# Minibinder substitutions against an HTH cro/C1-type domain-containing protein

Target sequence: MSRPNALGEYLRARRELTDPTDAGLPVVGVRRTPGLRREEVATLAGISADYYLRLEQGRDRNPSPQVLESLARVFRLDAIATEHLLSLSTARPAARRRTPREVVPPGILQLLDAINLPAFVESRMFDVLAANRLAGAVSPNLRPGVNRLRTIFLDPAEQALYPDWEKTAGGLVAGFRASVGGDVDDPRIVQLVGELSLGSDKFRRLWARHDVTALAGGSLALCHPQLGRLELAREKLPIADSGGQILAIYHAEPGSESARALESLRSSAYAATDNPSASGAG

Starting binder: MSKLSKEDYKKLKKLQRKYLNGEFNFDDFFDKLENDDDEELDSIYELLPKVTRYYLGDDDFDDDDD

Co-folded model of the target and the binder:
């Protein structure tokens, strides 16, 4: 029943986050709200306040590229955010889309078993669809049926894995927003976002920012409960014809302490026959 | 921005309490929603998008909702 208004919601979120002084406005008198007023955005962008209000409300949905570029400049959007803004205004052709199958291709399952590094497959909604044993050794939550957004916001053990949890969580939410795009009315999205919003104040605040980011490749730090600090990289490899499945692989610089720690983890993961938690001091 | 009615606020706060206490399960709710034609289920479903715009206890209202 909600109207799709991804463009208007994005504009409002960025307006509320844009400092008036960064936008070139003098601060005169008392200002009771952070961010820009609608009339200020309109003036800076060279459009009428009435037109801008209609854009935020979703009553006008096809602003010209020139108007969008002006708004991007007012909000000081970087290139990725500008491209996101432009994508939200375009009416997409009604393509015949098949519902993605949540079945991992058999060849990828064989590959997971052959990889001697922590690896798993995730859906576009960050559900873990498959994982090798080493992935489970890095985090018990890297197992089929577990959603990575749920664990990073609702499971303290998962949160403890990340030295800078807030930065990690923010990046994950921004990546999720980019993956969702305009599909905010999909019942699966409504369910996940609703659950996280009821369960986590931090998720709700991050989601309300409408941040988007490209796939976050590169270095990653983890605080493993047994191995201590790990300096890793995570690679994300799209799987062709899978409806958006991604193969994720953790690795470390050859010869590093983290590479040795991963090797030690591999040996322990395949050698263990006892329940290690039975000896816990906790 | 939608204005959150006093009735909607009470419903959302009650839903949050039930969720946090384990008395509300989203998977069960959505299964029922797909299989049943029930006004109460539809009412809860329509509330869920509002939870992302309004923290319980905050009054962030959108004047475009009529």
């Amino acid at each position: 029943m909600s109207r799709p208004n991804a463009l208007g919601e994005y504009l409002r979120a960025r307006r509320e986050l844009t400092d008036p002084t960064d936008a070139g406005l003098p601060v005169v008198g008392v200002r009771r709200t952070p961010g820009l007023r609608r009339e200020e955005v309109a003036t800076l962008a060279g459009i009428s306040a009435d037109y801008y209000l209609r854009l935020e409300q979703g009553r006008d949905r096809n602003p010209s590229p020139q108007v969008l570029e002006s708004l991007a400049r007012v909000f000081r959007l970087d290139a990725i955010a500008t491209e996101h803004l432009l994508s939200l205004s375009t009416a997409r052709p009604a393509a015949r889309r098949r519902t993605p199958r949540e079945v991992v291709p058999p060849g990828i399952l064989q590959l997971l078993d052959a990889i001697n590094l922590p690896a798993f497959v995730e859906s576009r909604m960050f559900d873990v669809l498959a994982a090798n044993r080493l992935a489970g050794a890095v985090s018990p939550n890297l197992r089929p049926g577990v959603n990575r957004l749920r664990t990073i916001f609702l499971d303290p053990a998962e949160q403890a894995l990340y030295p800078d949890w807030e930065k990690t969580a923010g990046g994950l939410v921004a990546g999720f927003r980019a993956s969702v795009g305009g599909d905010v009315d999909d019942p699966r999205i409504v369910q996940l976002v609703g659950e996280l919003s009821l369960g986590s104040d931090k998720f709700r605040r991050l989601w309300a920012r409408h941040d988007v980011t490209a796939l976050a490749g590169g270095s990653l730090a983890l605080c493993h409960p047994q191995l201590g600090r790990l300096e890793l990289a995570r690679e994300k490899l799209p799987i062709a014809d899978s409806g958006g499945q991604i193969l994720a692989i953790y690795h470390a610089e050859p010869g590093s302490e983290s590479a040795r720690a991963l090797e030690s983890l591999r040996s322990s993961a395949y050698a263990a026959t006892d329940n290690p938690s039975a000896s816990g001091a906790g | 921005m939608s204005k959150l009615s006093k009735e909607d606020y009470k419903k959302l706060k009650k839903l949050q309490r039930k969720y946090l206490n384990g008395e509300f399960n989203f998977d069960d709710f959505f299964d029922k929603l797909e299989n049943d034609d029930d006004e109460e289920l539809d009412s809860i479903y329509e509330l869920l998008p509002k939870v992302t715009r309004y923290y319980l206890g905050d009054d962030d209202f959108d004047d475009d909702d009529d």

Every structure and outcome here reflects a computed view of the interface, and none was measured in a laboratory.

## Binder helices 1 and 2

The first mutant, L20F/D27S, was computed to be strongly unfavorable against the starting design and had no reliable pose. Binder Leu20 had grazed target Leu198 and Gly199, while Asp27 had hydrogen-bonded to target Gln191. Serine may have been too short for that bond, or phenylalanine too bulky.

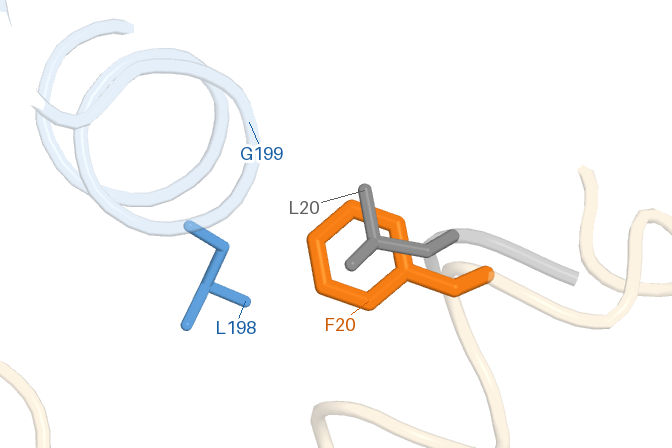
L20F overlaid on the earlier pose near target Leu198 and Gly199, with the old side chain gray, the new one orange and target residues blue. In every panel, a dashed line is a polar contact in that particular model; the text counts only contacts that most of the models share.

F30Y/D64E was inferior by the score, and its placement was uncertain. Phe30 in helix 2 had packed against target Pro187 and Gln191, where an added hydroxyl may have fitted poorly. Loop residue Asp64 had no consistent contact. The starting design remained the current lead.

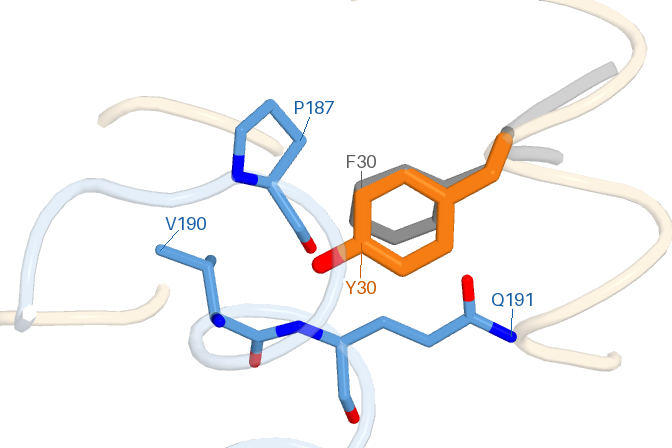
F30Y overlaid near target Pro187, Val190 and Gln191.

## The end of binder helix 3

With L56F/D58G, predicted binding was improved. Leu56 had made no lasting contact, but Phe56 packed against target Arg204, plausibly because a broad ring can lie along an arginine side chain. Loop position 58 stayed off the target, though glycine could have helped through flexibility. This mutant became the current lead.

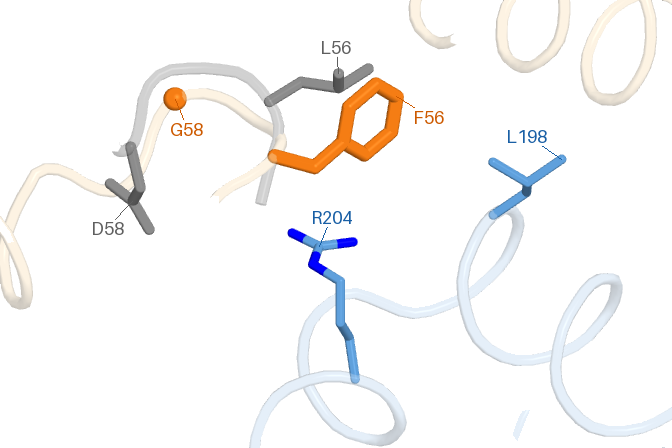
L56F/D58G with target Leu198 and Arg204.

G57E/D59G was computed to be highly unfavorable, with no dependable pose. Neither binder Gly57 nor Asp59 had touched the target steadily, so the contacts did not explain the loss.

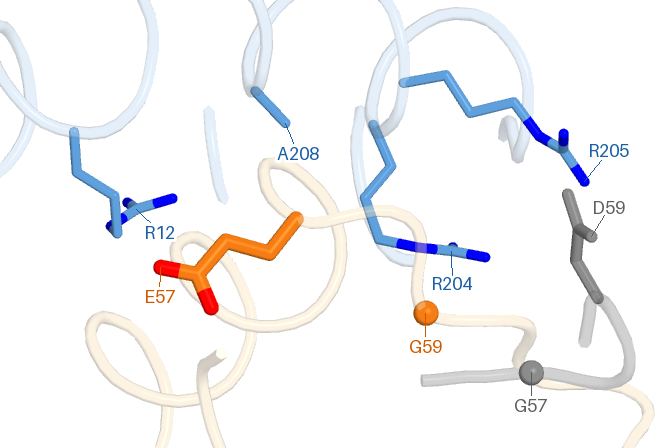
G57E/D59G overlaid near target Arg204, Arg205 and Ala208.

## Across the binder's helical face

Predicted binding was greatly reduced by Q16I/E34Y, and the binder could not be placed reliably. Gln16 in helix 1 had packed against target Leu198 and hydrogen-bonded to its backbone, a bond isoleucine's side chain cannot make. Glu34 in helix 2 had brushed target Arg97, so tyrosine also removed a potentially complementary charge.

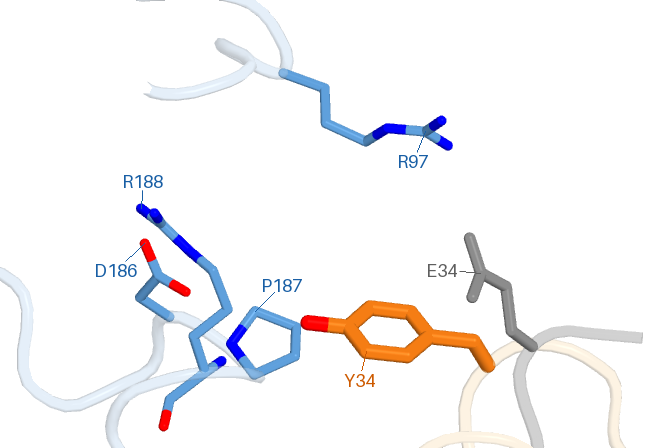
E34Y overlaid near target Arg97, Asp186 and Pro187.

Y19W/Y45L was far inferior by the score and gave no trustworthy pose. Tyr19 in helix 1 had hydrogen-bonded to target Glu195 and packed against it, Leu198 and Gly199. Tyr45 in helix 3 had rested on target Val190. Both replacements remained hydrophobic, suggesting that shape or a hydroxyl mattered.

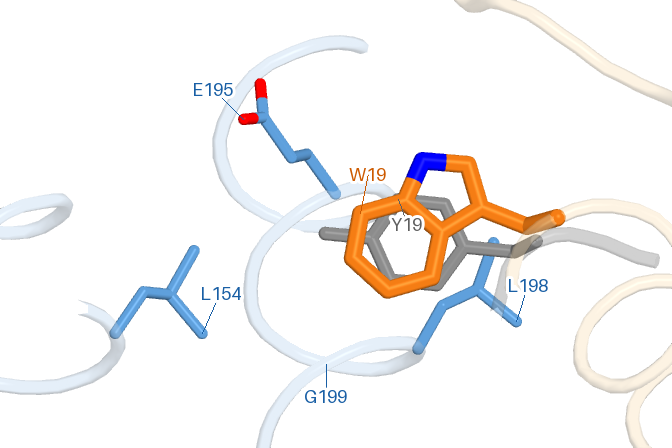
Y19W with target Glu195, Leu198 and Gly199.

For L48D/V51K, predicted binding was sharply reduced and the pose unresolved. In helix 3, Leu48 had covered target Val190, and Val51 had met target Ser197 and Leu198. Burying charges against this largely nonpolar surface was probably costly.

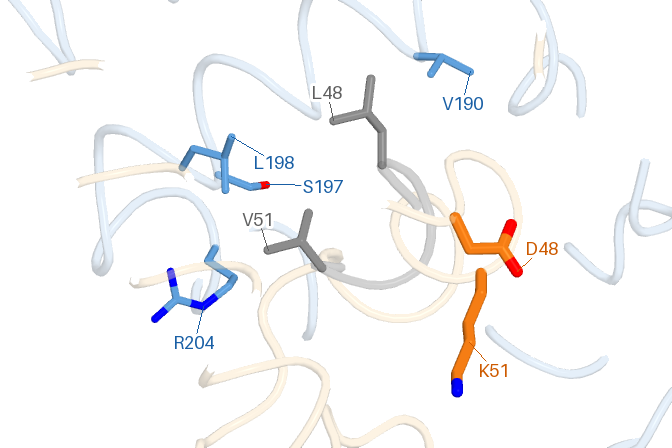
L48D/V51K overlaid near target Val190, Ser197 and Leu198.

Y55L/D59G was computed to be unfavorable. The binder shifted, and Leu55 in helix 3 only skimmed target Arg204, whereas Tyr55 had no steady contact in the current lead. Position 59 stayed off the target. These contacts offered little explanation, though D59G had now appeared in two losing mutants.

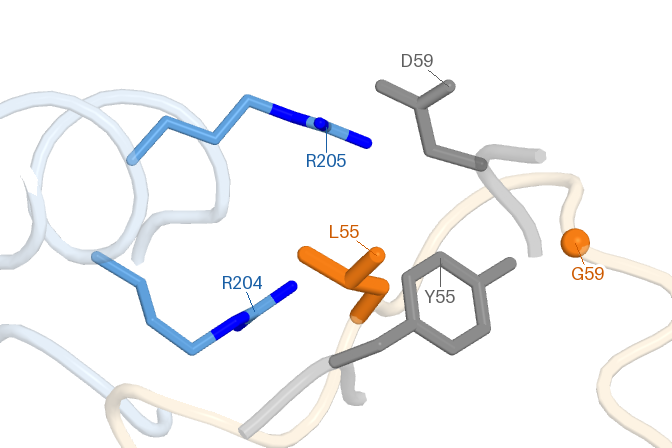
Y55L/D59G near target Arg204 and Arg205, with the old binder overlaid on the new pose.

Y45K/T52E proved much inferior by the score, leaving the pose in doubt. Binder Tyr45 had packed on target Val190, and Thr52 on target Trp207. Again, helix 3 had acquired charges facing hydrophobic side chains, which cannot replace the water a charge sheds on burial.

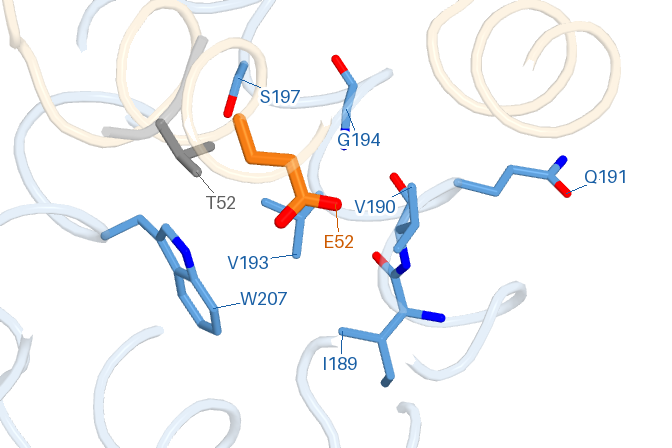
T52E overlaid near target Val190, Val193 and Trp207.

P49V/T52V was superior by the score and became the current lead. Unlike Pro49, Val49 packed against target Val190. Val52 traded threonine's packing on target Trp207 for contacts with Val184, Val190 and Val193, plus a backbone hydrogen bond to Trp207. Replacing a hydroxyl with a methyl probably suited this valine-rich patch, and removing proline may have steadied helix 3.

Elsewhere, binder Tyr45 gained a hydrogen bond to the backbone of target Asp185, binder Arg53 formed a salt bridge with that aspartate, and binder Tyr55 reached target Ala208. Binder Tyr19 lost its bond to target Glu195, and Val51 its packing on target Ser197.

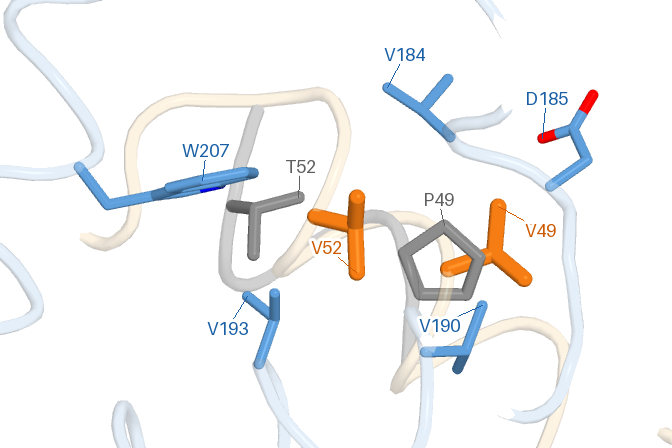
P49V/T52V with target Val184, Val190, Val193 and Trp207, the old binder overlaid on the new pose.

## The binder's aromatic contacts and N-terminus

L15N/Y45L was computed to be very unfavorable, and no credible pose emerged. Polar asparagine was probably a poor substitute for helix 1 Leu15 against target Leu198. Leucine at binder position 45 also lacked a hydroxyl for bonding to the backbone of target Asp185.

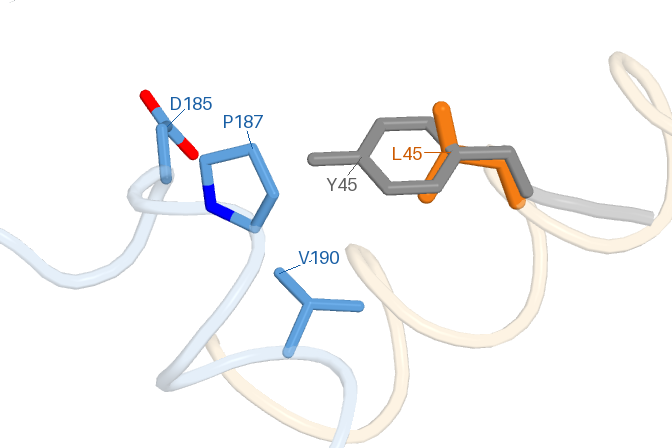
Y45L overlaid near target Asp185, Pro187 and Val190.

Predicted binding was reduced with L20M/F26L. Met20 grazed the same residues as Leu20. Phe26 in helix 2 had spanned target Gln191, Gly194, Glu195 and Leu198, but Leu26 retained only Glu195, suggesting that a wide ring better covered the space over the glycine. As the pose shifted, binder Phe30 left target Pro187, and Tyr45 lost its bond to target Asp185.

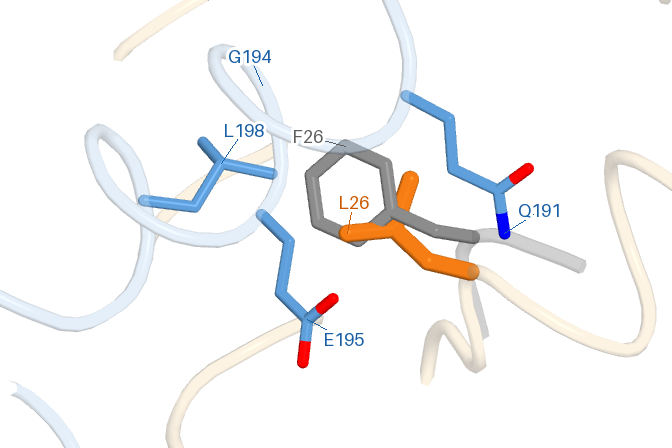
F26L with target Gln191, Gly194, Glu195 and Leu198.

By the score, Y19L/F26D was far inferior, with no reliable placement. It removed both the Tyr19 ring from target Leu198 and Gly199 and the broad contact of binder Phe26. Aspartate may also have been repelled by target Glu195.

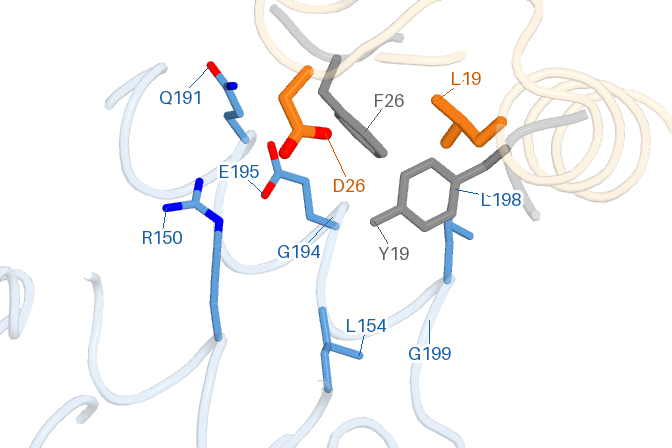
Y19L/F26D overlaid near target Gly194, Glu195 and Leu198.

M1Q/S2Y left predicted binding essentially unchanged and was not carried forward. Neither original residue in this binder loop had a steady contact. Gln1 added none and Tyr2 merely brushed target Arg12, consistent with a peripheral role.

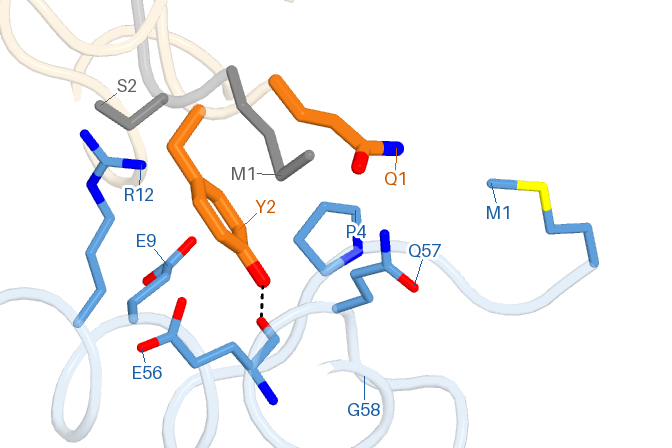
M1Q/S2Y with target Glu9 and Arg12.

Y19I/Y45W was computed to be strongly unfavorable. Binder Ile19 kept target Leu198 but lost Gly199. Trp45 added target Pro187 to its Val190 contact but lacked the bond to Asp185. The pose moved, pulling binder Phe26 off target Gln191 and Gly194, and Phe30 off target Pro187. The larger ring may have gained its contact at the expense of helix 2.

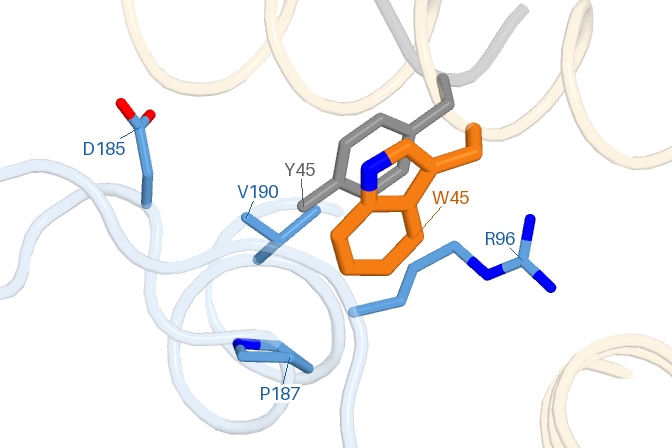
Y45W with target Asp185, Pro187 and Val190.

## Binder helices 3 and 2

Y55L/G57E was computed to be favorable and became the current lead. Binder Tyr55 had packed on target Ala208, whereas in the shifted pose Leu55 packed against target Trp207 and made a backbone hydrogen bond to it. Leucine plausibly fitted well against the indole there. Position 57 still had no steady contact.

Binder Leu12 gained packing on target Leu198, Glu34 reached target Arg98, and Tyr19 recovered its bond to target Glu195. Binder Tyr45 and Val52 lost their hydrogen bonds, and Phe56 left target Arg204. Both substitutions had earlier fared poorly alongside D59G, which cast suspicion on that glycine, although the current lead had also changed in between.

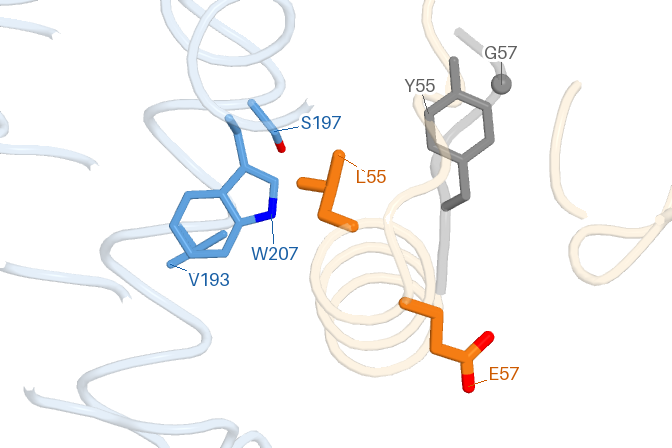
Y55L/G57E with target Val193, Ser197 and Trp207, the old binder overlaid on the new pose.

With F26L/F30V, predicted binding was greatly reduced. Binder Leu26 kept only Glu195 of its target packing partners. Val30 retained target Pro187 and Gln191 and added Arg188, but lost Arg98 and Val190. Both new residues made backbone hydrogen bonds to Gln191.

In the shifted pose, binder Phe29 gained target Gln191 and Tyr45 gained target Pro187. However, Leu12 left target Leu198, Asp27 lost its bond to target Gln191, and Asp31 lost its salt bridge to target Arg98. The new contacts apparently could not compensate for removing two rings.

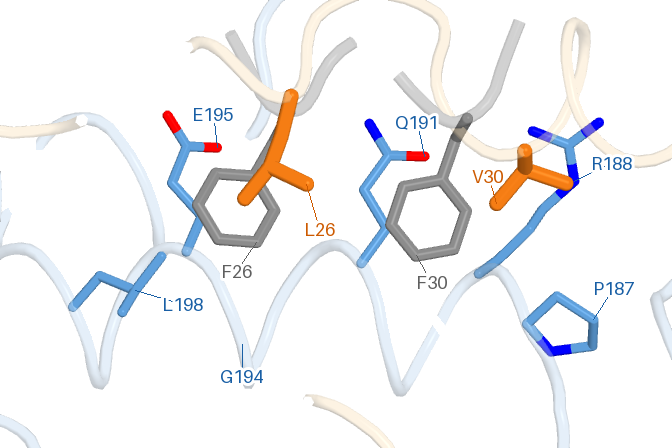
F26L/F30V with target Pro187, Gln191 and Glu195, the old binder overlaid on the new pose.

## The whole interface

The best design carried P49V/T52V/Y55L/L56F/G57E/D58G. It was far superior to the start by the score, with a confidently predicted interface.

Final binder: MSKLSKEDYKKLKKLQRKYLNGEFNFDDFFDKLENDDDEELDSIYELLVKVVRYLFEGDDFDDDDD

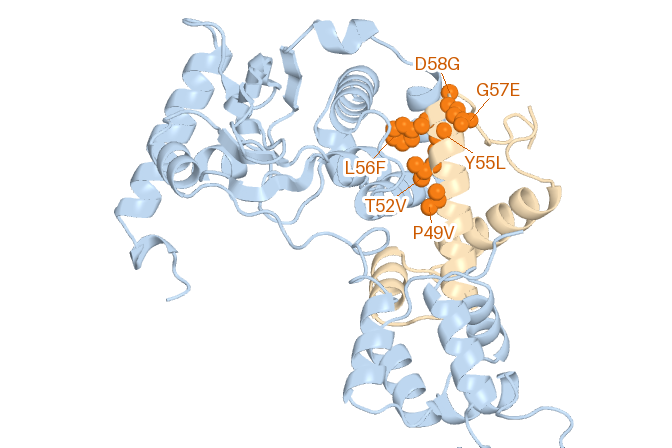
The final complex, with the target pale blue, the binder pale orange and side chains that differ from the start as orange spheres.

The predictions favored a nonpolar face on binder helix 3: valines at 49 and 52 against the target's valine patch, Leu55 on target Trp207, and Phe56 among target Val180, Gly182, Val184, Ile189 and Trp207. Because substitutions came in pairs, individual contributions remained inferences.

They also favored keeping binder Tyr19, Phe26, Phe30 and Tyr45 along the target helix from Pro187 to Gly199, with Leu12 and Leu15 against target Leu198. Binder Gln16 and Asp27 supplied hydrogen bonds to target Leu198 and Gln191.

Around this core, the model paired binder acids with target arginines: Asp31 and Glu34 with Arg98, Asp37 with Arg92, Asp42 with Arg96, and Asp60 and Asp62 with Arg204, although Asp62 also lay near the like-charged target Asp201. Binder Arg53 complemented target Asp185.

The predictions argued against charges at binder positions 45, 48, 51 and 52, against replacing those four aromatic residues even with other hydrophobic side chains, and, more tentatively, against glycine at 59.